# Side-chain swaps in a minibinder against a YkvP/CgeB spore protein

The target was a bacterial spore protein YkvP/CgeB glycosyl transferase-like domain-containing protein, possibly a single domain of it.

Target sequence: MKILFVMKHRGKAGSTHAVSNYMRLAPHFGHEVAIFGTPIWYIPELKFSMDIEDFDRVVYLFETDLYRILPVHQAIMLNTFSRDRRLIIDTDGMYHELIQLDGYDFNHANEADRKAWIAYMDSLGDTVVHTLMDESRFPKAKALPFFGYDPALEVDAASTPGKVWDILHVGHNWWRWREVERELLPAFHKIRDRVGRIGFLGLWWDEPPDEGPDAGPSDAFLADPYAFKRLRIESPPAVNYNDVIKTMSSARINIMTQRPLLRHLKHLTLKYFEIFCADTIPLLMLDEDHAEEVYGPAARELTLPGRAAEKIVDVLENEDKYRDIVADVRTHLKIHHAYEARARELFETLESLPA

Starting sequence of the 93-residue minibinder: DDKLFLEFLEALIKALEKFDDKENPKIKLFVKYLKLVKKMFSKSGNNKLVREFIVEEVAEDIDFLLEEFKDLDSDFYRELLKAYEKYKKERKK

Predicted starting complex, target first:
């Protein structure tokens, strides 16, 4: 089959690398993958096509910011492909009823906004998936992990220039602050004199968006830069996607956080897999059972909830033990989460569509 | 304003098709993209909101694509940039 990904191609979007793996693997499954989007050649191996009517299936890769860029890319899908030829990938968990999370005074929307998001996603197609290993809690959505582990991205320790950070977090502050404030800041306060440099790299740790549609009061961008300053935590600027794994590899420990909604729903993100490609010890703001479901039994030793201070110190004092744990996790990921498995899952899903 | 946008797209497509290296894969792909934009804009009918979003999306895309051609024939690039900047100014009236 000829399969067209409809997406706004962006130099900073890690989803582009996921699609590049599907594009590489598609011929092995008797398929061909191309992208309809702004043809930006920062990844030379990407294949773009404007011959949209030649395709048998369309995959609409929904990321929240694409909602504001709807007309051309979405109109192409809606005008060219019947509903039974479309697969809609909801990476951000917007296709869901309102969820109230204990201990958090937020949700992504009020009830009316949730109904609008459901109606919008229903308008795109009949087959909407969440990036999950298991059945979605929202009955109208299906599960399709979509993101996978690419061992070609693994960093060789011999090629790593050395450690600049003891602790690093690579990611934007979008719904992250309450978890950071509750779980990480008290831990850092307790152990600050035992840890060297700590950094949170990304947008909105220092300042919220000051202009545009996201400007104004929002719990999504809550931060207390004064708390970071008191703990001597740095907020370096965001890095390009191509530099993420290298940047993570400059730290002894990388902490992975999730938006509370995605953690609750158990959505897999690109970071779930990228962080284990880096030359670092990943520490996970995930429940132990979920970490084991994804990464295997060894990953139970890598979780932070309720024990962040003690775990960080144990890692810094026992790095060789944790490097062995990471090696076990990498083995599990190569077996169960390689893009060959993801490609099989995706292409079977596309083949099963009624058209 | 719809007329202004369509006239700009047609002018841009014609200029790219006449450029000496029109068989360049990047130029060919850009021309095909702009032709699809023009088609989708026409199919939007009287939906002003959809047309406004198409105009905004294309403005963003053209900025990126003009950067890709920055090092081509400098006179050609400057002519495209002048035409695009004039369009943007007139659109804001």
């Amino acid at each position: 089959m000829k399969i067209l990904f409809v997406m706004k191609h962006r130099g900073k979007a890690g989803s582009t690398h996921a699609v590049s793996n599907y594009m590489r693997l598609a011929p092995h499954f008797g398929h061909e993958v191309a992208i309809f989007g702004t043809p930006i050649w920062y990844i030379p191996e990407l294949k773009f096509s404007m011959d949209i009517e030649d395709f048998d299936r369309v995959v609409y890769l929904f990321e929240t910011d694409l909602y504001r860029i709807l007309p051309v890319h979405q109109a192409i899908m809606l005008n060219t492909f019947s509903r039974d030829r479309r697969l809609i990938i909801d990476t951000d968990g917007m296709y869901h009823e309102l969820i109230q999370l204990d201990g958090y005074d937020f949700n992504h929307a009020n009830e009316a906004d949730r109904k609008a998001w459901i109606a919008y996603m229903d308008s795109l197609g009949d087959t909407v998936v969440h990036t999950l290993m298991d059945e979605s809690r929202f009955p109208k959505a299906k599960a399709l992990p979509f993101f996978g582990y690419d061992p070609a991205l693994e960093v060789d320790a011999a090629s790593t220039p050395g450690k600049v950070w003891d602790i690093l977090h690579v990611g934007h502050n979008w719904w992250r602050w309450r978890e950071v404030e509750r779980e990480l800041l008290p831990a850092f306060h307790k152990i600050r004199d035992r840890v060297g440099r700590i950094g949170f790299l990304g947008l909105w740790w220092d300042e919220p968006p000051d202009e545009g549609p996201d400007a104004g009061p929002s719990d999504a961008f809550l931060a207390d830069p004064y708390a970071f300053k008191r703990l001597r935590i740095e907020s370096p600027p965001a890095v390009n996607y191509n530099d993420v794994i290298k940047t993570m590899s400059s730290a002894r420990i990388n902490i992975m956080t999730q938006r509370p909604l995605l953690r609750h729903l158990k959505h897999l993100t690109l970071k779930y897999f990228e962080i284990f490609c880096a030359d670092t010890i990943p520490l996970l703001m995930l429940d132990e059972d979920h970490a084991e479901e994804v990464y295997g039994p060894a990953a139970r030793e890598l979780t932070l909830p309720g024990r962040a201070a003690e775990k960080i110190v144990d890692v810094l004092e026992n790095e060789d033990k944790y490097r062995d744990i990471v090696a076990d996790v990498r083995t599990h990921l190569k077996i169960h989460h390689a893009y060959e498995a993801r490609a099989r899952e995706l292409f079977e899903t596309l083949e099963s569509l009624p058209a | 304003d719809d007329k202004l946008f369509l006239e700009f797209l047609e002018a841009l497509i014609k200029a790219l098709e006449k450029f000496d290296d029109k068989e360049n894969p990047k130029i060919k792909l850009f021309v095909k993209y702009l032709k699809l934009v023009k088609k989708m804009f026409s199919k939007s009918g009287n939906n002003k909101l959809v047309r406004e979003f198409i105009v905004e999306e294309v403005a963003e895309d053209i900025d990126f694509l003009l950067e890709e051609f920055k090092d081509l024939d400098s006179d050609f690039y400057r002519e495209l940039l002048k035409a695009y900047e004039k369009y943007k100014k007139e659109r804001k009236k």

The site on the target combined a loop running from Phe36 to Pro44, a neighboring stretch carrying Phe48, Met50 and Asp51, and a helical patch including Pro71, Val72, His73, Ala75 and Ile76. The starting binder faced it with its second and third helices. All structures were computational models of the two proteins together, and every binding outcome was predicted from them rather than measured.

## The Trp41 loop and the helical patch

The first mutant carried p.Leu65Ile in binder helix 3, and predicted affinity decreased. Neither side chain touched the target steadily, yet binder Val37 lost contact with target Val72, and binder Ile54 with target Pro71. Isoleucine branches close to the backbone and may have shifted the helices indirectly. The starting design was retained.

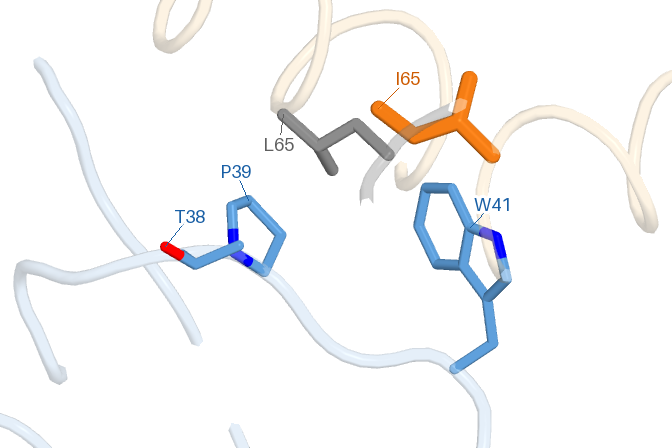
The p.Leu65Ile swap near target Thr38, Pro39 and Trp41, with the old side chain in gray, the new one in orange and target residues in blue. Dashes in these pictures mark polar contacts in a single prediction; a bond that most other predictions lack is treated as absent in the text.

Combining p.Val37Ser in helix 2 with p.Phe53Leu and p.Glu57Tyr in helix 3 was computed to be highly unfavorable. The original residues had covered target Pro71 and Val72, with binder Glu57 hydrogen bonding to target His73 and the Val72 backbone. The mutant could not be placed reliably on the target, so damage to this patch was only an inference. It was discarded.

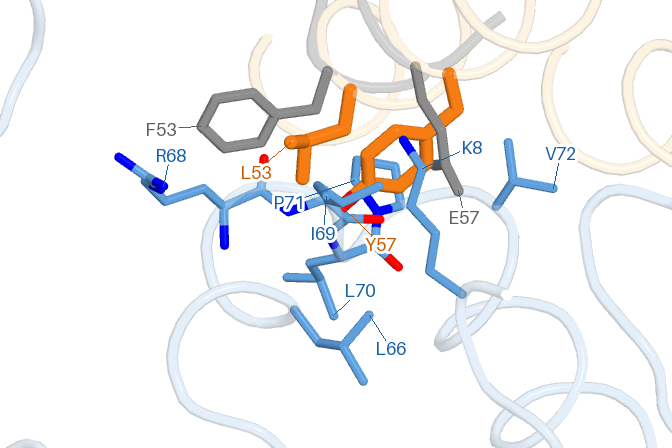
The p.Glu57Tyr and p.Phe53Leu swaps laid onto the earlier design's pose, near target Arg68, Leu70, Pro71 and Val72.

The pair p.Met40Val and p.Val50Phe, in helices 2 and 3, was predicted to strengthen binding. Binder Val40 kept methionine's contact with target Ile76 but gave up Ala75. Binder Phe50 lay against target Pro71 and Ala75, where valine had only grazed the proline. The larger ring may have covered this nonpolar surface better, although neither swap was tested alone. Both were carried forward.

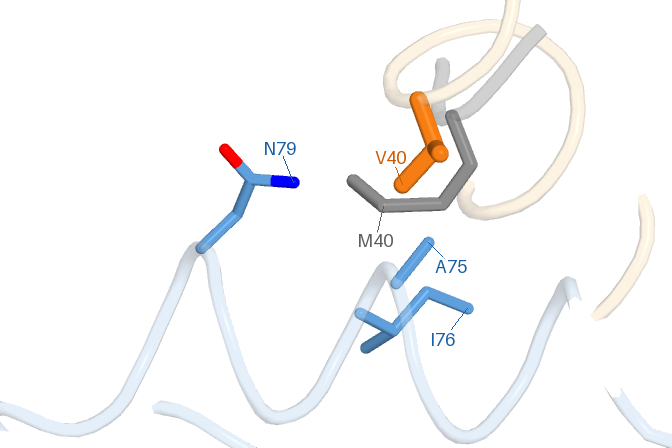
The p.Met40Val swap beside target Ala75, Ile76 and Asn79.

## Helix 2 and the surface around target Met50

With p.Leu36Ile in helix 2 and p.Leu72His in a binder loop, predicted affinity increased. Binder Ile36 retained target Phe36, Met50 and Ile76 while releasing Ile52, and position 72 made no lasting contact in either form. Elsewhere, binder Lys26 moved from target Pro39 and Tyr42 to Trp41, and binder Phe30 and Ile54 gained target Thr38 and Pro71, respectively. The benefit may therefore have come from a resettling of the interface. This mutant became the best design so far.

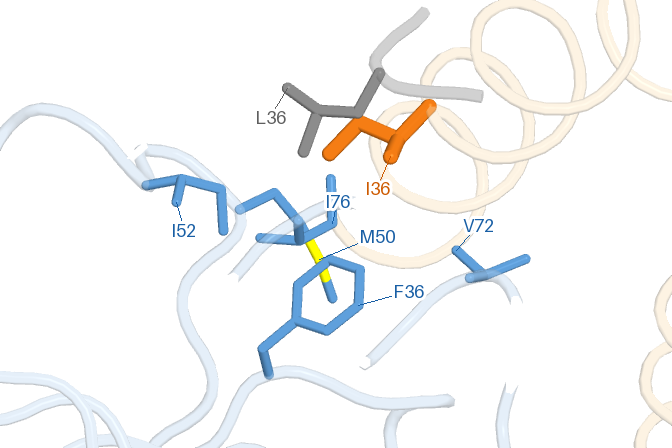
The p.Leu36Ile swap among target Phe36, Met50, Ile52 and Ile76.

Helix 2 then received p.Lys26Tyr, p.Leu29Val and p.Tyr33Val, whose predicted effect was strongly negative. Binder Lys26 had hydrogen bonded to the backbone of target Ile40, Leu29 had rested on target Pro39, and Tyr33 had spanned target Phe36, Gly37 and Met50. Valines offer less reach and suit helices less well, but no trustworthy complex emerged to support that explanation. The swaps were dropped.

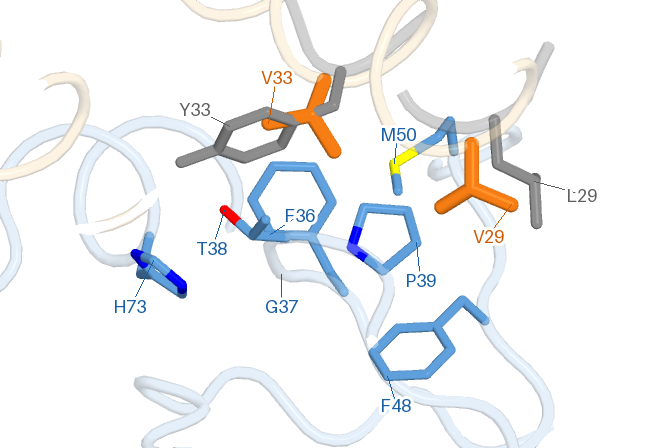
The p.Tyr33Val and p.Leu29Val swaps superimposed on the earlier pose, with target Phe36, Gly37, Pro39, Phe48 and Met50.

## Helix 3 from target His73 to Tyr42

Introducing p.Glu56Ile and p.Leu65Glu into helix 3 left predicted affinity essentially unchanged. Binder position 56 had no stable partner on the target before or after. Binder Glu65 still touched target Trp41, perhaps through its methylene groups, but lacked the contact with target Thr38 that leucine had by then acquired. A salt bridge from binder Glu60 to target Lys8 also disappeared. Neither swap was kept.

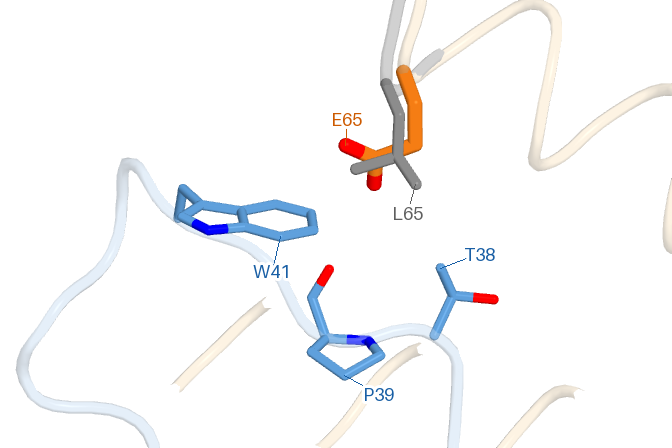
The p.Leu65Glu swap next to target Thr38, Pro39 and Trp41.

The single swap p.Glu57Gln, also in helix 3, was computed to be favorable. In the best design so far, the glutamate had only hydrogen bonded to target His73. Glutamine preserved that bond, added one to the backbone of target Val72, and settled against Leu70, Pro71 and Val72. A neutral amide can both donate and accept hydrogen bonds and is easier to bury than a carboxylate, which probably suited this largely nonpolar patch. The swap was adopted, even though binder Glu60 lost its salt bridges to target Lys8 and Arg68.

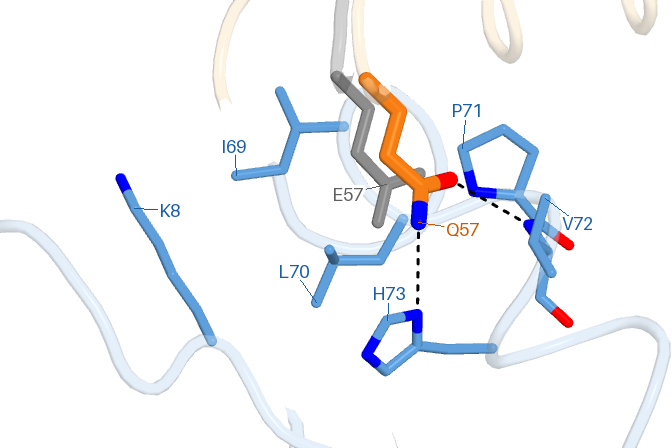
The p.Glu57Gln swap with target Leu70, Pro71, Val72 and His73.

For p.Asp21Glu in a loop, together with p.Asp61Glu and p.Glu68Asp in helix 3, the predicted effect was positive. Binder residue 21 had no steady contact either way, and Glu61 lost the hydrogen bond that aspartate had made to target Thr38. Binder Asp68 kept the salt bridge to target Arg10 and the packing against Tyr42, but no longer lay on Trp41 or bonded to the loop backbone. Although binder Tyr33 gained target His73, the contacts did not readily explain the result. All three swaps were carried forward.

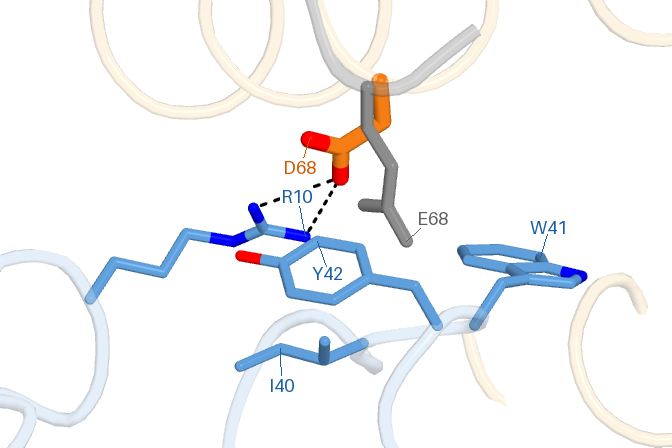
The p.Glu68Asp swap near target Arg10, Trp41 and Tyr42.

## Aromatic and polar side chains around target Pro71 and Trp41

A mutant bearing p.Phe53Trp and p.Gln57Leu in helix 3 was predicted to weaken binding greatly. Binder Phe53 had leaned on target Arg68 and Pro71, beside the hydrogen bonds of binder Gln57. A leucine side chain cannot form those bonds, and tryptophan may have been too bulky, but the mutant's position was too uncertain to separate these possibilities. It was set aside.

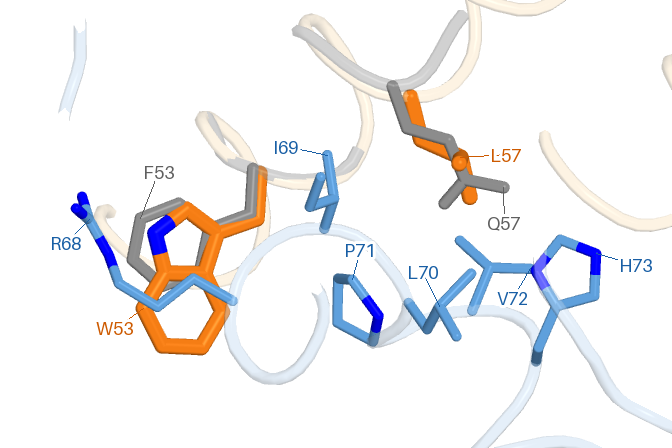
The p.Gln57Leu and p.Phe53Trp swaps beside target Arg68, Pro71, Val72 and His73.

The swaps p.Ile27Phe, p.Leu65Ser and p.Phe76Pro, in helices 2, 3 and 4, sharply decreased predicted affinity. Binder Leu65 and Phe76 had both pressed against target Trp41, and Ile27 had brushed it, whereas none of their replacements did. Uncovering the tryptophan was a plausible cause, and proline may also have disrupted helix 4. The best design so far was unchanged.

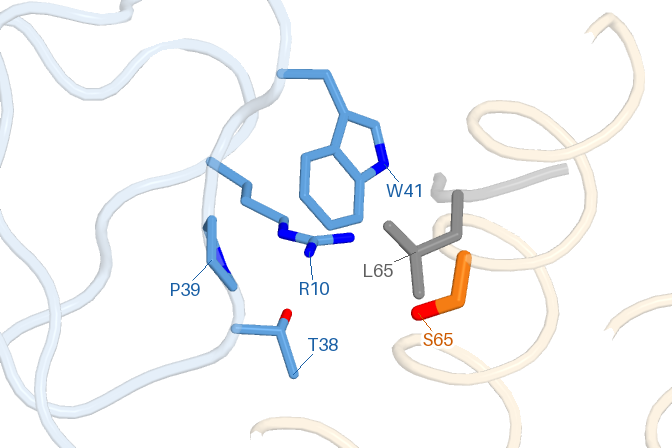
The p.Leu65Ser swap with target Arg10, Thr38, Pro39 and Trp41.

Pairing p.Phe53Tyr with p.Glu61Gln in helix 3 had a large negative predicted effect. Binder Phe53 had contacted target Arg68 and Pro71, while Glu61 had only skimmed target Thr38, Leu70 and His73. Adding a hydroxyl and removing a charge were modest changes, yet no dependable binding arrangement was found, leaving the loss unexplained. The pair was rejected.

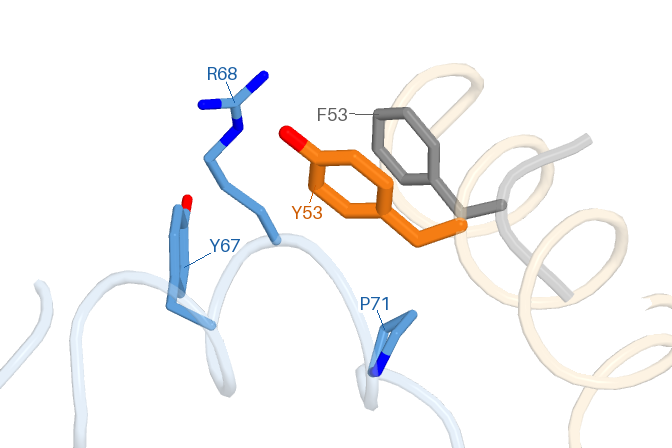
The p.Phe53Tyr swap near target Tyr67, Arg68 and Pro71.

## Target Pro39 and the surface around Val72

Together, p.Lys26Gln in helix 2 and p.Gln57Leu in helix 3 were computed to be very unfavorable. Binder Gln26 still lay against target Pro39 and Trp41 but lacked lysine's bond to the Ile40 backbone. Binder Leu57 made only glancing contact with target Pro71 and His73. Lost hydrogen bonds at either position could have been responsible, and new polar links from binder Glu61 to target Arg10 and Thr38 did not compensate. Neither swap was retained.

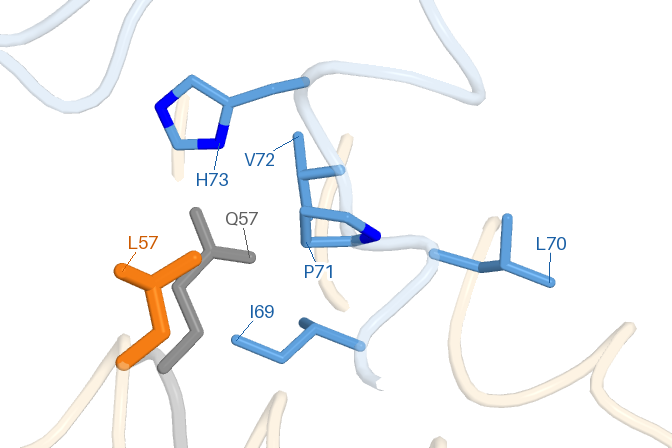
The p.Gln57Leu swap facing target Leu70, Pro71, Val72 and His73.

When p.Lys26Ile and p.Leu29Val were placed in helix 2, predicted affinity decreased steeply. Binder Ile26 likewise kept its packing but not the bond to target Ile40. The shorter Val29 touched target Thr38 and Met50 but no longer Pro39 or Phe48, and binder Tyr33 lost target Phe36 and Gly37. This suggested a looser fit along the helix, and the mutant was discarded.

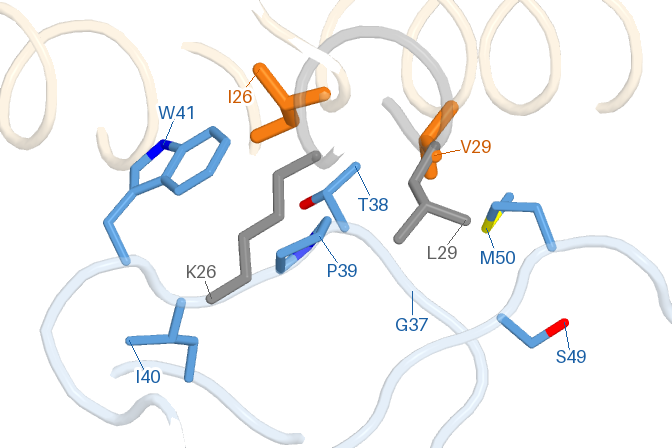
The p.Leu29Val and p.Lys26Ile swaps along target Thr38, Pro39, Ile40, Trp41 and Met50.

The combination of p.Val40Ile in helix 2 and p.Phe69Trp in helix 3 was predicted to weaken binding. Binder Ile40 sat more closely on target Val72 and Ala75 than valine had, and Trp69 maintained contact with target Trp41. Binder Phe53 lost target Arg68, while Glu60 regained its salt bridge to target Lys8. These mixed changes offered no clear explanation, and the larger side chains were not adopted.

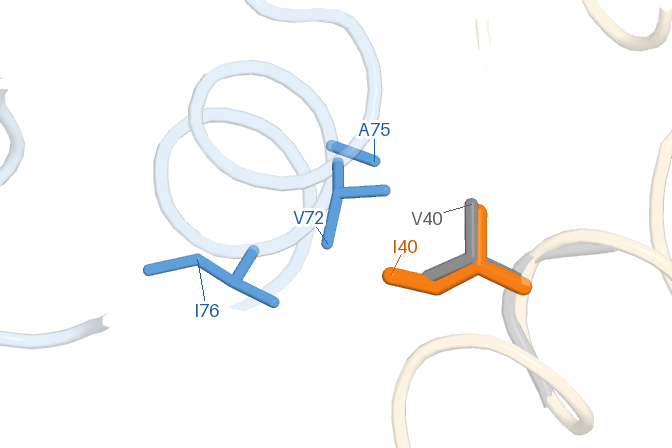
The p.Val40Ile swap beside target Val72, Ala75 and Ile76.

## The interface as a whole

The best design overall carried p.Asp21Glu, p.Leu36Ile, p.Met40Val, p.Val50Phe, p.Glu57Gln, p.Asp61Glu, p.Glu68Asp and p.Leu72His. Its interface was modeled with confidence, and its predicted binding was far better than that of the starting design.

Final sequence: DDKLFLEFLEALIKALEKFDEKENPKIKLFVKYLKIVKKVFSKSGNNKLFREFIVEQVAEEIDFLLEDFKDHDSDFYRELLKAYEKYKKERKK

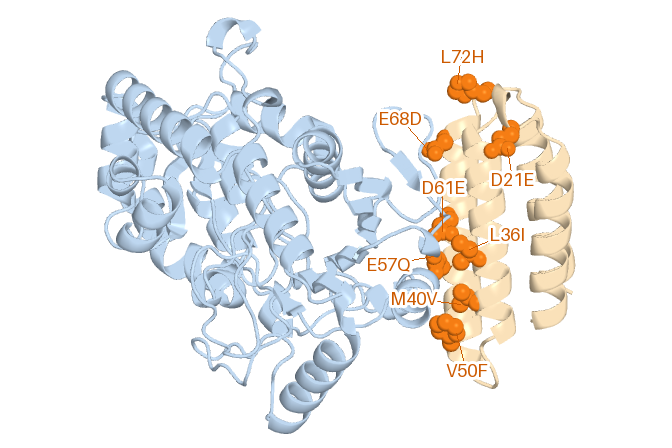
The final complex, with the target in pale blue, the binder in pale orange and side chains that differ from the start as orange spheres.

At the target's helical patch, the predictions favored glutamine at binder position 57, the only gain traced to a single swap, hydrogen bonding to target His73 and the Val72 backbone. Nonpolar binder residues Val37, Phe50, Phe53 and Ile54 covered target Pro71 and Val72. Along helix 2, the favored design used Lys26 to reach the backbone of target Ile40, and Leu29, Phe30, Tyr33 and Ile36 to cover the surface around target Phe36, Pro39 and Met50. Binder Leu65, Phe69 and Phe76 surrounded target Trp41, while binder Lys32 and Asp68 paired with target Asp51 and Arg10, respectively.

The predictions disfavored isoleucine at binder position 65. They also went against mutants that put leucine or tyrosine at 57, replaced Lys26 or Phe53, shortened Leu29 or Tyr33, or stripped the packing from target Trp41, although each of these cautions rested on swaps made in combination.